# Phosphinothricin N-acetyltransferase and a nanobody: a study in side-chain replacement

The target is phosphinothricin N-acetyltransferase.

Target sequence: MLGYVHAEVYESLYSKAGFNILALAVLPQAQGQGIGKCLLQGLEDEAKRRGYKFIRLNSADHRLGAHAFYEKVGYTCDKVQKRFIRIF

Starting nanobody, the first baseline, numbered sequentially from its first residue: EVQLVESGGGLVQPGGSLRLSCAASGVTSSNNPGGWFRQAPGKGREFVATHRRLLGTDRTNYADSVKGRFTISRDNAGNSVYLQMNSLRAEDTAVYYCLFLDTPAGRSVTIPAYWGQGTQVTVSS

Predicted structure:
């Protein structure tokens, strides 16, 4: 295995379903060869098979390399959001 | 575990033909994307071709350097991917690697990518 994409179904009571990407990883020695783009294409094909209409993700503010990658493959950064957490 | 076995490489004269095969085992779906990459001596791996089957429609994509000479195909079961290489040139000399994505069913999905061990293609007089 040289890389993977992991996604969850993203849905609400009032909107269409899509995928939320939780992880996209490629082994260092396989990077820069288009594997990340292939993985995203595979996820997009699965979304289409399910009738899903979007793929979305969050990326930490400081991860500029990831941001450039997603923009290069056609993703749009449309929002900036605050993350709130409560630990029990 | 997914395993990929490439075969069909060898020594061929310029202008000749070879057919590469890649057999996947352990895959969880028959609709997995498949493809070929290659690596010439001293160079990085480069994309050659992909075959995707989506909703009964086959979709193929090729590197510009091989368009019109190479044809990617798949058997009806979808577990084997083939690369027909015609009009071979010295610059096609490389180790050819099969790529496979495995797309298991489920609410959450993890799509791993795999390469095989490679098969050597040598185009030489």
């Amino acid at each position: 295995m040289l890389g993977y994409v992991h996604a969850e179904v993203y849905e609400s009571l009032y909107s269409k379903a899509g995928f939320n990407i939780l992880a996209l990883a490629v082994l260092p020695q396989a990077q820069g060869q288009g594997i990340g783009k292939c993985l995203l294409q595979g996820l997009e094909d699965e979304a289409k098979r399910r009738g899903y209409k979007f793929i979305r993700l969050n990326s930490a503010d400081h991860r500029l390399g990831a941001h450039a990658f997603y923009e290069k493959v056609g993703y749009t950064c449309d929002k900036v959001q605050k993350r709130f957490i409560r630990i029990f | 575990e997914v395993q990929l076995v490439e075969s069909g490489g060898g020594l061929v004269q310029p202008g000749g033909s070879l057919r590469l095969s890649c057999a996947a085992s352990g895959v969880t779906s028959s609709n997995n994307p498949g493809g070929w990459f290659r690596q010439a001596p001293g160079k990085g791996r480069e994309f050659v071709a992909t075959h995707r089957r989506l909703l009964g429609t086959d979709r193929t994509n090729y590197a510009d350097s091989v368009k019109g000479r190479f044809t990617i195909s798949r058997d009806n079961a979808g577990n084997s991917v083939y690369l027909q290489m015609n009009s071979l040139r010295a610059e096609d000399t490389a180790v050819y690697y099969c790529l496979f994505l495995d797309t298991p069913a489920g609410r959450s999905v993890t799509i791993p990518a795999y390469w095989g061990q490679g098969t050597q293609v040598t185009v030489s007089s």

The structures below, and the direction of every change in binding, were predicted by computation; no measurement has confirmed them.

## P112->Y

P112 lies late in CDR3, where it rests against the target's M1. This substitution replaces a compact, rigid ring with a large aromatic side chain.

Put simply, P112->Y is predicted to make this binder stick to the target more tightly. Y112 keeps M1 and adds the target's Y4, while its CDR3 neighbors V109 and I111 also pick up contacts, with L43 and with L39 and G42. The likely reason is the larger aromatic surface offered to M1 and Y4. Y112 joins the baseline.

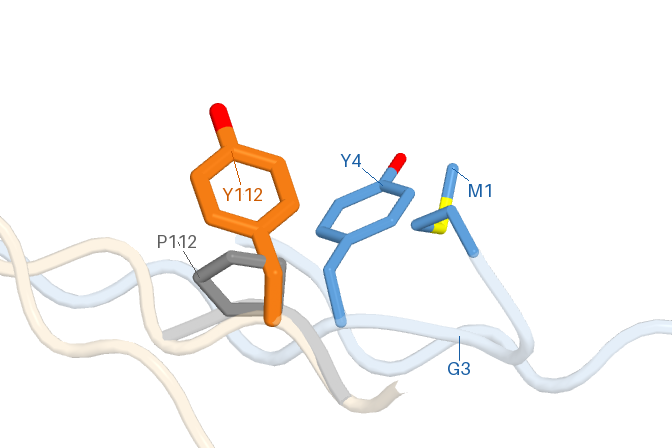
P112->Y beside target residues M1, G3 and Y4, with the old side chain in gray, the new one in orange and the target in blue. In every panel, a dashed line is a polar contact in that particular model; a bond that most other predictions lack is treated as absent in the text.

## N31->D with R52->S

N31, in CDR1, only grazes the target's R49. R52, in CDR2, lies along Q41 and forms a salt bridge with D45, but it also sits near K48, a like charge. One substitution adds a negative charge; the other removes a positive one.

With both in place, the binder likely ranks below the baseline, which is kept. The contacts do not explain this well. D31 gains a backbone hydrogen bond to R49, S52 hydrogen-bonds to D45, and the binder's own R59 takes up a salt bridge with D45. The pair was tried together, so neither substitution can be singled out.

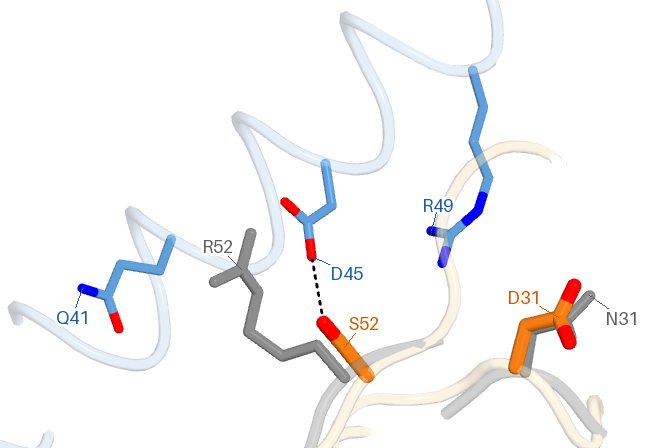
R52->S and N31->D near target residues Q41, D45 and R49.

## L54->A with I111->F

L54, in CDR2, covers D45 and K48 on a target helix. I111, in CDR3, pairs backbone to backbone with V5 on a target strand, and its side chain nestles among V5, L39, G42 and L43. The first substitution shortens a side chain; the second swaps a branched one for a bulky aromatic ring.

Provided both are present, the binder's hold on the target is expected to loosen greatly. The model settles on no reliable position for either new residue, so the lost contacts cannot be traced in detail. Phenylalanine may be too large for the space that I111 fills, but the shared trial leaves that open. The baseline is unchanged.

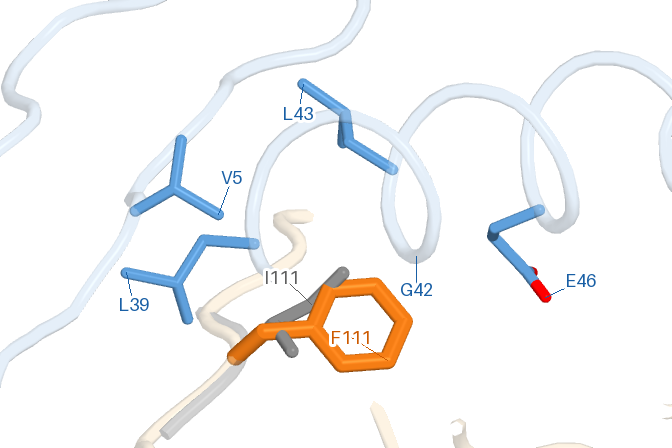
I111->F near target residues V5, L39, G42, L43 and E46.

## P33->L with L55->N and T110->V

P33, in CDR1, makes no steady contact with the target. L55, in CDR2, leans on R49. T110, in CDR3, touches Y4 and hydrogen-bonds to H6. The mutant thus gains a greasy side chain at 33, a polar one at 55, and at 110 loses a hydroxyl.

The binder bearing all three is predicted to perform like the baseline, which stays in place. L33 makes only passing contact with C38 and Q41, and N55 does little more with R49. V110 still touches Y4 and H6 but cannot keep the side-chain hydrogen bond. The backbone hydrogen bonds from R53 to R49 and from V109 to H6 also disappear. Small gains and losses may cancel here.

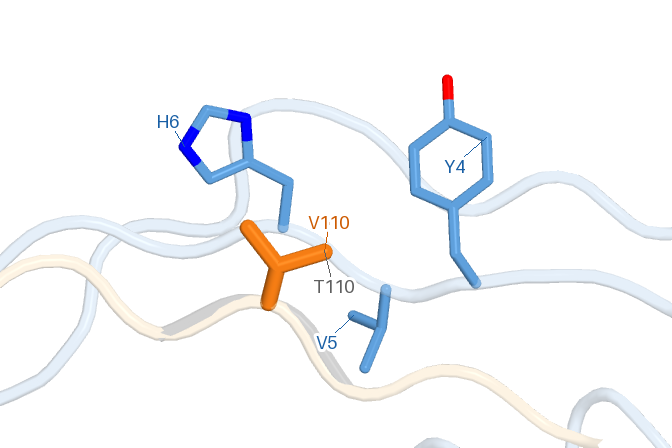
T110->V near target residues Y4, V5 and H6.

## P33->L with R52->S and L55->N

Two substitutions return, now accompanied by R52->S instead of T110->V. As before, P33 is idle, L55 leans on R49, and R52 pairs with D45 while sitting close to K48.

This combined change is predicted to help binding, and by a large margin. L33 now lies against Q41, N55 stays on R49, and S52 hydrogen-bonds to D45, leaving R59 to form the salt bridge with that residue. F37 also reaches G34, though L54 lets go of K48. One plausible reading is that D45 remains satisfied while a positive charge is moved away from K48. Credit belongs to the set, since no single member was isolated. L33, S52 and N55 enter the baseline beside Y112.

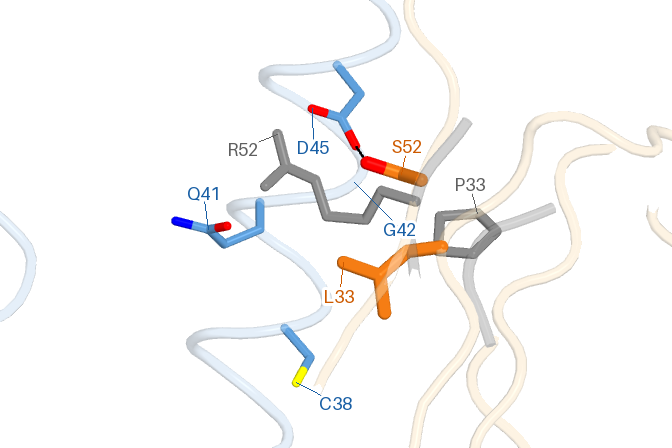
R52->S and P33->L near target residues C38, Q41, G42 and D45.

## V109->L with Y114->R

V109, in CDR3, is held by backbone hydrogen bonds to H6 and A7, and its side chain meets F19 and L43. Y114, at the end of the loop, covers M1. The mutant has a longer aliphatic chain at 109 and a positive charge in place of an aromatic ring at 114.

Put simply, the pair is predicted to make this binder stick to the target less tightly. L109 keeps A7 and F19 but loses the hydrogen bond to H6 and the contact with L43, while R114 only brushes M1 and L2. R53 and R107 also lose backbone hydrogen bonds to the target, outweighing new contacts from L54 and T103. A charged side chain is probably a poor match for M1 and L2, though the two effects remain entangled. The baseline stands.

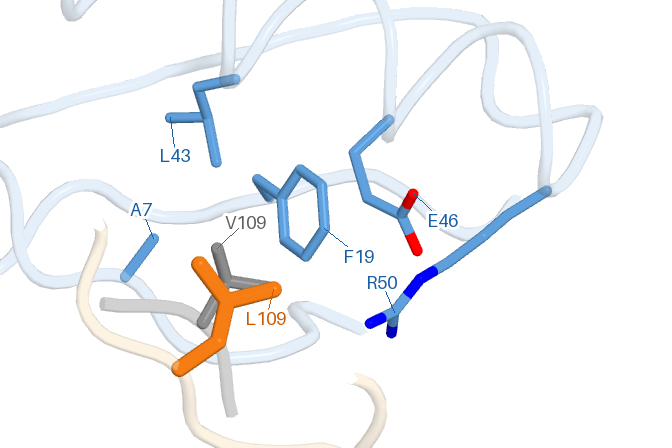
V109->L near target residues A7, F19, L43, E46 and R50.

## L54->V with V109->I

L54 now touches only D45, and V109 has the contacts just described. Both substitutions exchange one aliphatic side chain for another, slightly smaller at 54 and slightly larger at 109.

With L54->V and V109->I, the binder likely ranks alongside the baseline, which is not replaced. V54 stays on D45. I109 keeps both backbone hydrogen bonds and F19, trading L43 for A7 and E46. The similar size and character of the side chains probably explain the small effect.

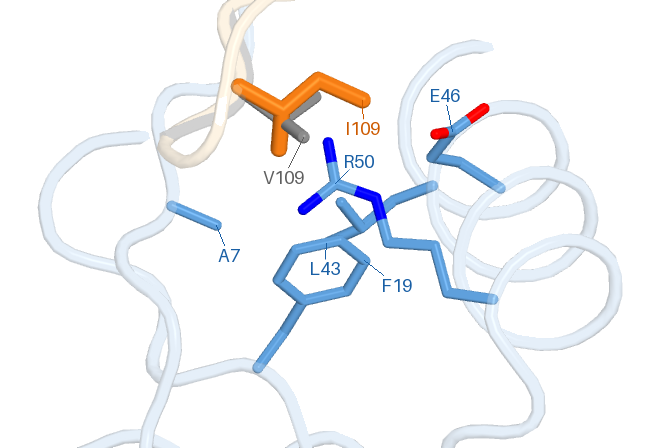
V109->I near target residues A7, F19, L43, E46 and R50.

## R107->W

R107, in CDR3, reaches V9, forms a salt bridge with E11 and makes a backbone hydrogen bond to R50. Tryptophan brings a broad aromatic surface but no positive charge.

Provided R107->W is present, the binder's hold on the target is expected to loosen. W107 keeps V9 and the backbone hydrogen bond, but the salt bridge is gone. Losing that charge pairing is the likeliest cause, as this substitution was tried alone. The baseline keeps R107.

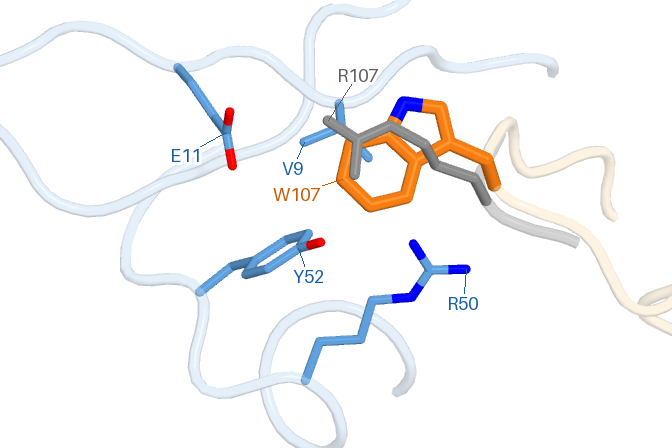
R107->W near target residues V9, E11, R50 and Y52.

## L54->E with R107->N

The same arginine is now replaced by a short polar residue, while L54, resting on D45, becomes a negatively charged glutamate.

The binder bearing both is predicted to underperform the baseline by a wide margin. E54 shifts to K48, an attractive partner in charge, but it also places a negative charge in the neighborhood of D45. N107 scarcely reaches V9 or R50 and has no salt bridge with E11. Either loss could matter, and the trial does not separate them. Neither substitution is carried forward.

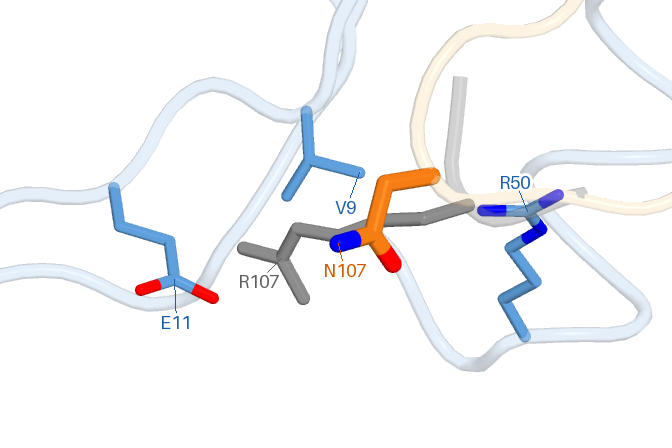
R107->N near target residues V9, E11 and R50.

## L33->P with Y112->P

Both positions return to the residues of the starting nanobody. In the baseline, L33 lies on Q41, while Y112 covers M1 and Y4.

The double reversal is predicted to hurt binding badly. P33 moves to G42, P112 keeps M1 but gives up Y4, and V109 loses L43. The loss of aromatic surface at 112 fits the gain seen when tyrosine was first introduced there, although L33 may contribute too. The baseline retains L33 and Y112.

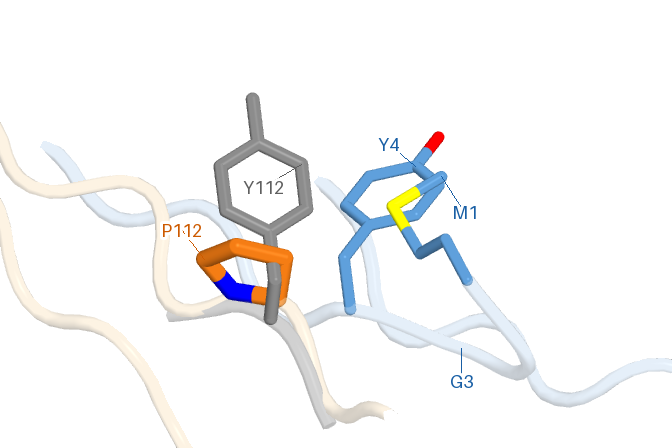
Y112->P near target residues M1, G3 and Y4.

## S108->N with V109->N and T110->V

Three neighbors in CDR3 change together. S108 lightly touches H6, A7, E8 and R50; V109 has its backbone hydrogen bonds and its contacts with F19 and L43; T110 touches Y4 and hydrogen-bonds to H6.

Put simply, the trio is predicted to make this binder stick to the target less tightly. N108 has no steady partner. N109 gains a hydrogen bond to R50 but loses the one to H6 and its contact with L43, while V110 gives up its polar link to H6. Nearby, R107 loses both V9 and E11. A polar side chain at 109 probably suits F19 and L43 poorly, but the blame is shared. The baseline does not move.

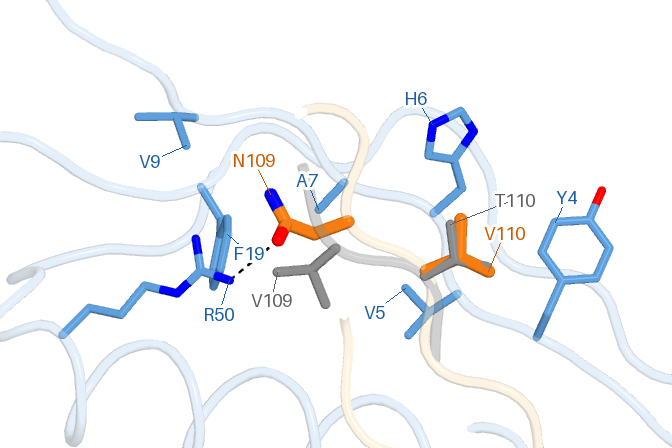
V109->N and T110->V near target residues Y4, V5, H6, A7, V9, F19 and R50.

## A113->Y

A113, near the end of CDR3, pairs backbone to backbone with L2 and G3 on a target strand, its small side chain against L39. Tyrosine is far bulkier.

With A113->Y, the binder likely ranks far below the baseline. No dependable placement emerges for Y113, so its contacts cannot be read. Because this is a lone substitution, the most natural inference is that a large ring does not fit where alanine sits close to the strand. A113 stays.

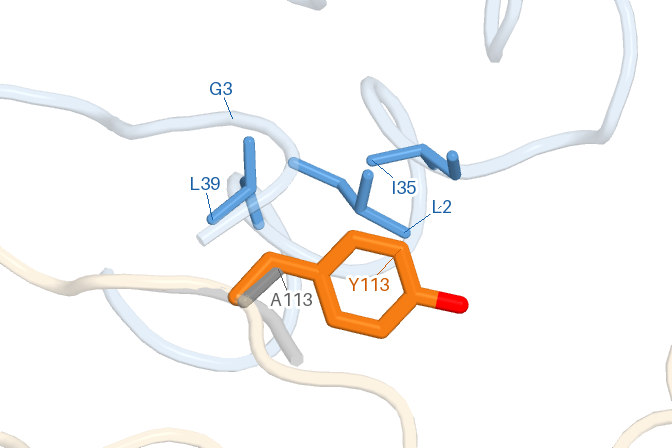
A113->Y near target residues L2, G3, I35 and L39.

## S52->I with T110->F

S52 hydrogen-bonds to D45, and T110 touches Y4 and hydrogen-bonds to H6. Both substitutions replace a hydroxyl-bearing side chain with a larger, greasy one.

Provided both are present, the binder's hold on the target is expected to loosen greatly. I52 still touches D45 and F110 still touches H6, but neither side chain can form the earlier hydrogen bond. F110 also loses Y4, and R53 loses its backbone hydrogen bond to R49. Lost polarity is a reasonable explanation, without showing which position matters more. The baseline keeps S52 and T110.

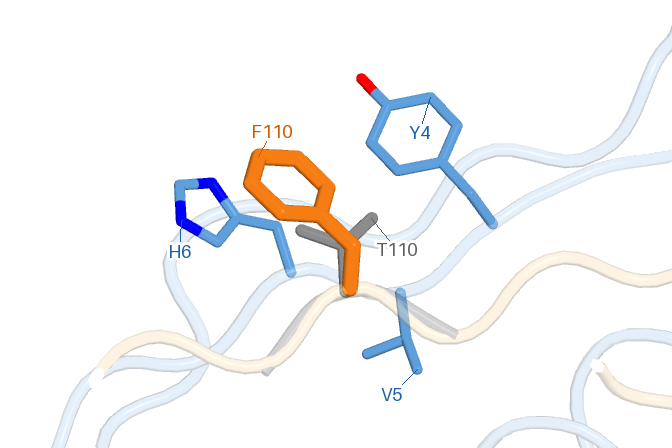
T110->F near target residues Y4, V5 and H6.

## T50->V with S52->R and L101->E

T50, in CDR2, skims C38. S52 hydrogen-bonds to D45. L101, in CDR3, covers L39. The mutant loses a hydroxyl at 50, regains arginine at 52 and places a negative charge at 101.

The binder bearing all three is predicted to underperform the baseline by a wide margin. V50 has no steady contact. R52 recovers Q41 and the salt bridge with D45, along with its proximity to K48. E101 stays on L39 and hydrogen-bonds to that residue's backbone. A charge against greasy L39 is a likely cost, but the three effects cannot be divided. The baseline remains.

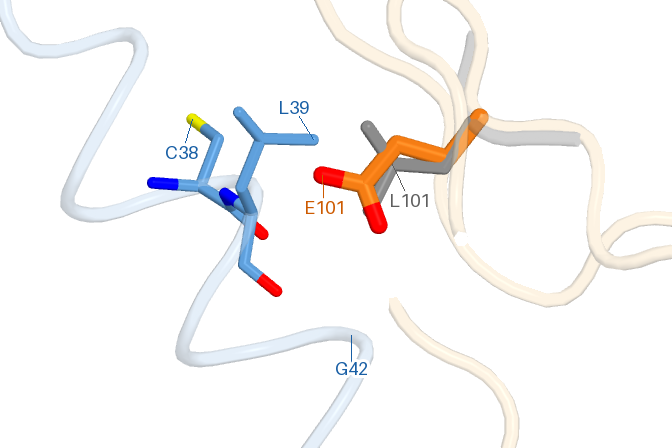
L101->E near target residues C38, L39 and G42.

## L33->S with R53->Y and G106->F

L33 lies on Q41. R53, in CDR2, and G106, in CDR3, make backbone hydrogen bonds to R49 and R50. The substitutions shorten 33, remove a charge at 53 and give the bare glycine at 106 a large ring.

Together, these changes are predicted to hurt binding severely. None of the three new residues finds a trustworthy position in the model. Bulk at 106 may disturb the close backbone contact, but the contacts cannot settle it. All three original residues are retained.

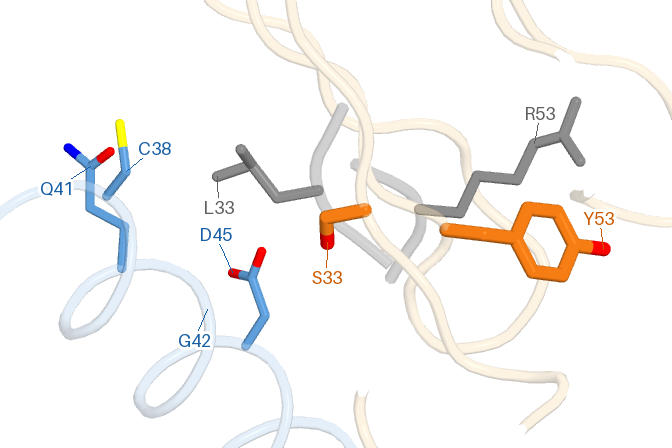
L33->S and R53->Y near target residues C38, Q41, G42 and D45.

## L101->M

L101 again covers L39, and here it changes alone, to a longer and more flexible greasy side chain.

Put simply, L101->M is predicted to make this binder stick to the target less tightly. Yet M101 touches both C38 and L39, and V109 gains E46, so the contacts do not explain the decline. Methionine's flexibility may carry a cost. L101 is kept.

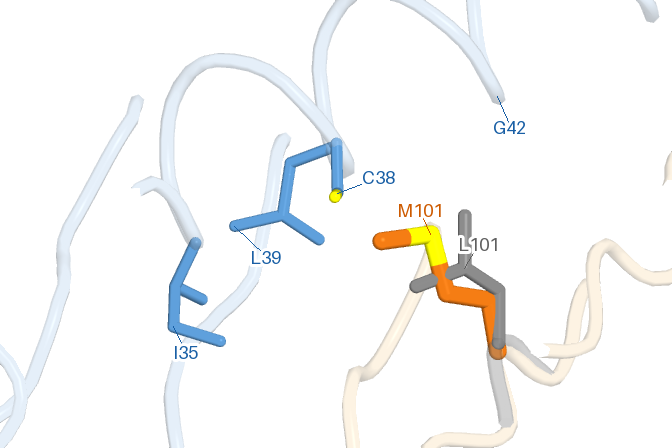
L101->M near target residues I35, C38, L39 and G42.

## L54->V with P104->L

L54 rests on D45, while P104, in CDR3, has no steady contact with the target. Valine trims the first side chain; leucine replaces a rigid ring at the second.

With L54->V and P104->L, the binder likely ranks above the baseline. V54 touches both D45 and K48, and V109 gains E46, while L104 still has no steady partner. R107 loses V9 and E11, and T110 loses Y4, so the salt bridge to E11 is evidently not indispensable in every setting. The compact V54 may suit the helix surface, but the contacts leave the gain only partly explained and its credit shared. V54 and L104 are adopted.

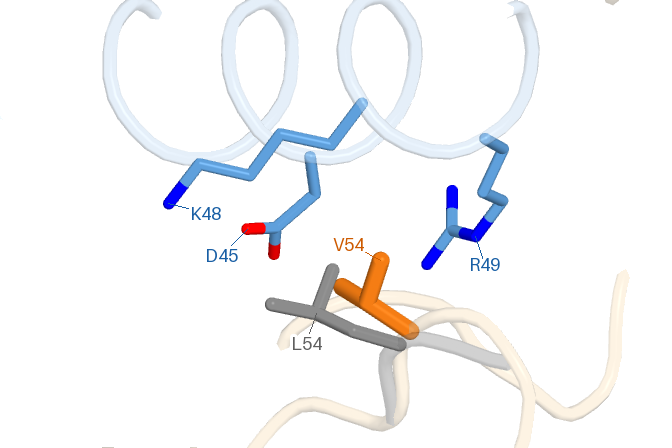
L54->V near target residues D45, K48 and R49.

## The resulting nanobody

The best design overall carries L33, S52, V54, N55, L104 and Y112, and is predicted to bind far better than the starting nanobody.

Final nanobody: EVQLVESGGGLVQPGGSLRLSCAASGVTSSNNLGGWFRQAPGKGREFVATHSRVNGTDRTNYADSVKGRFTISRDNAGNSVYLQMNSLRAEDTAVYYCLFLDTLAGRSVTIYAYWGQGTQVTVSS

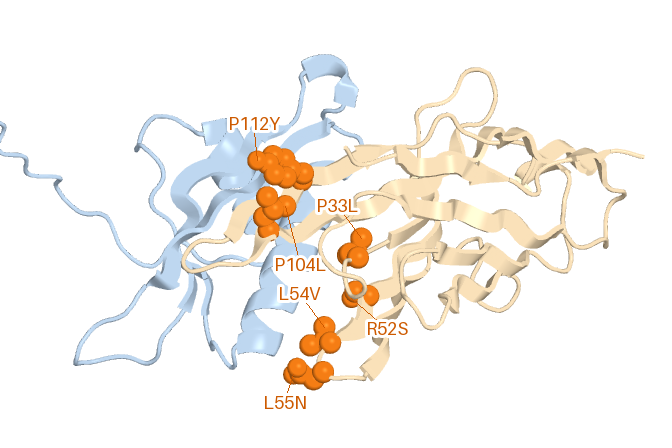
The whole final complex, with the target in pale blue, the binder in pale orange and the side chains that differ from the start as orange spheres.

## What this target wants from a binder

The predictions favor a CDR3 that runs along the target's first strand, with backbone hydrogen bonds from V109, I111 and A113 to H6, A7, V5, L2 and G3. Position 113 should stay small: tyrosine, tried alone, was costly. Position 112 favors an aromatic side chain over M1 and Y4. Isoleucine at 111 fills a greasy patch formed by V5, L39 and L43, and replacing it with phenylalanine looks risky, though that was tried only alongside another change.

Position 109 suits a branched aliphatic residue. Valine serves well and isoleucine appears tolerated, while leucine and asparagine appeared only in weaker combinations. Leucine at 101 is the best choice seen against L39; methionine alone was worse, and glutamate came with a large loss in company. T110 offers H6 a hydrogen bond. Valine there gave mixed results in combination, and phenylalanine appeared in a much weaker pair.

Across the target's helix, D45 favors a polar or positively charged partner. S52 and R59 share that role in the final design, and serine avoids setting another positive charge beside K48. Its value depends on context, since it also appeared in a weaker pair. Position 54 accepts a compact aliphatic side chain, whereas glutamate and alanine appeared only in much weaker pairs. Leucine at 33 is favored within the successful set, without proof that it acts alone.

R107 deserves caution: replacing it with tryptophan was unfavorable, yet the final design keeps the arginine without its salt bridge to E11. Overall, the predictions advise against bulk where the backbones run close, charge against greasy L39, and the loss of polar partners near D45 and H6.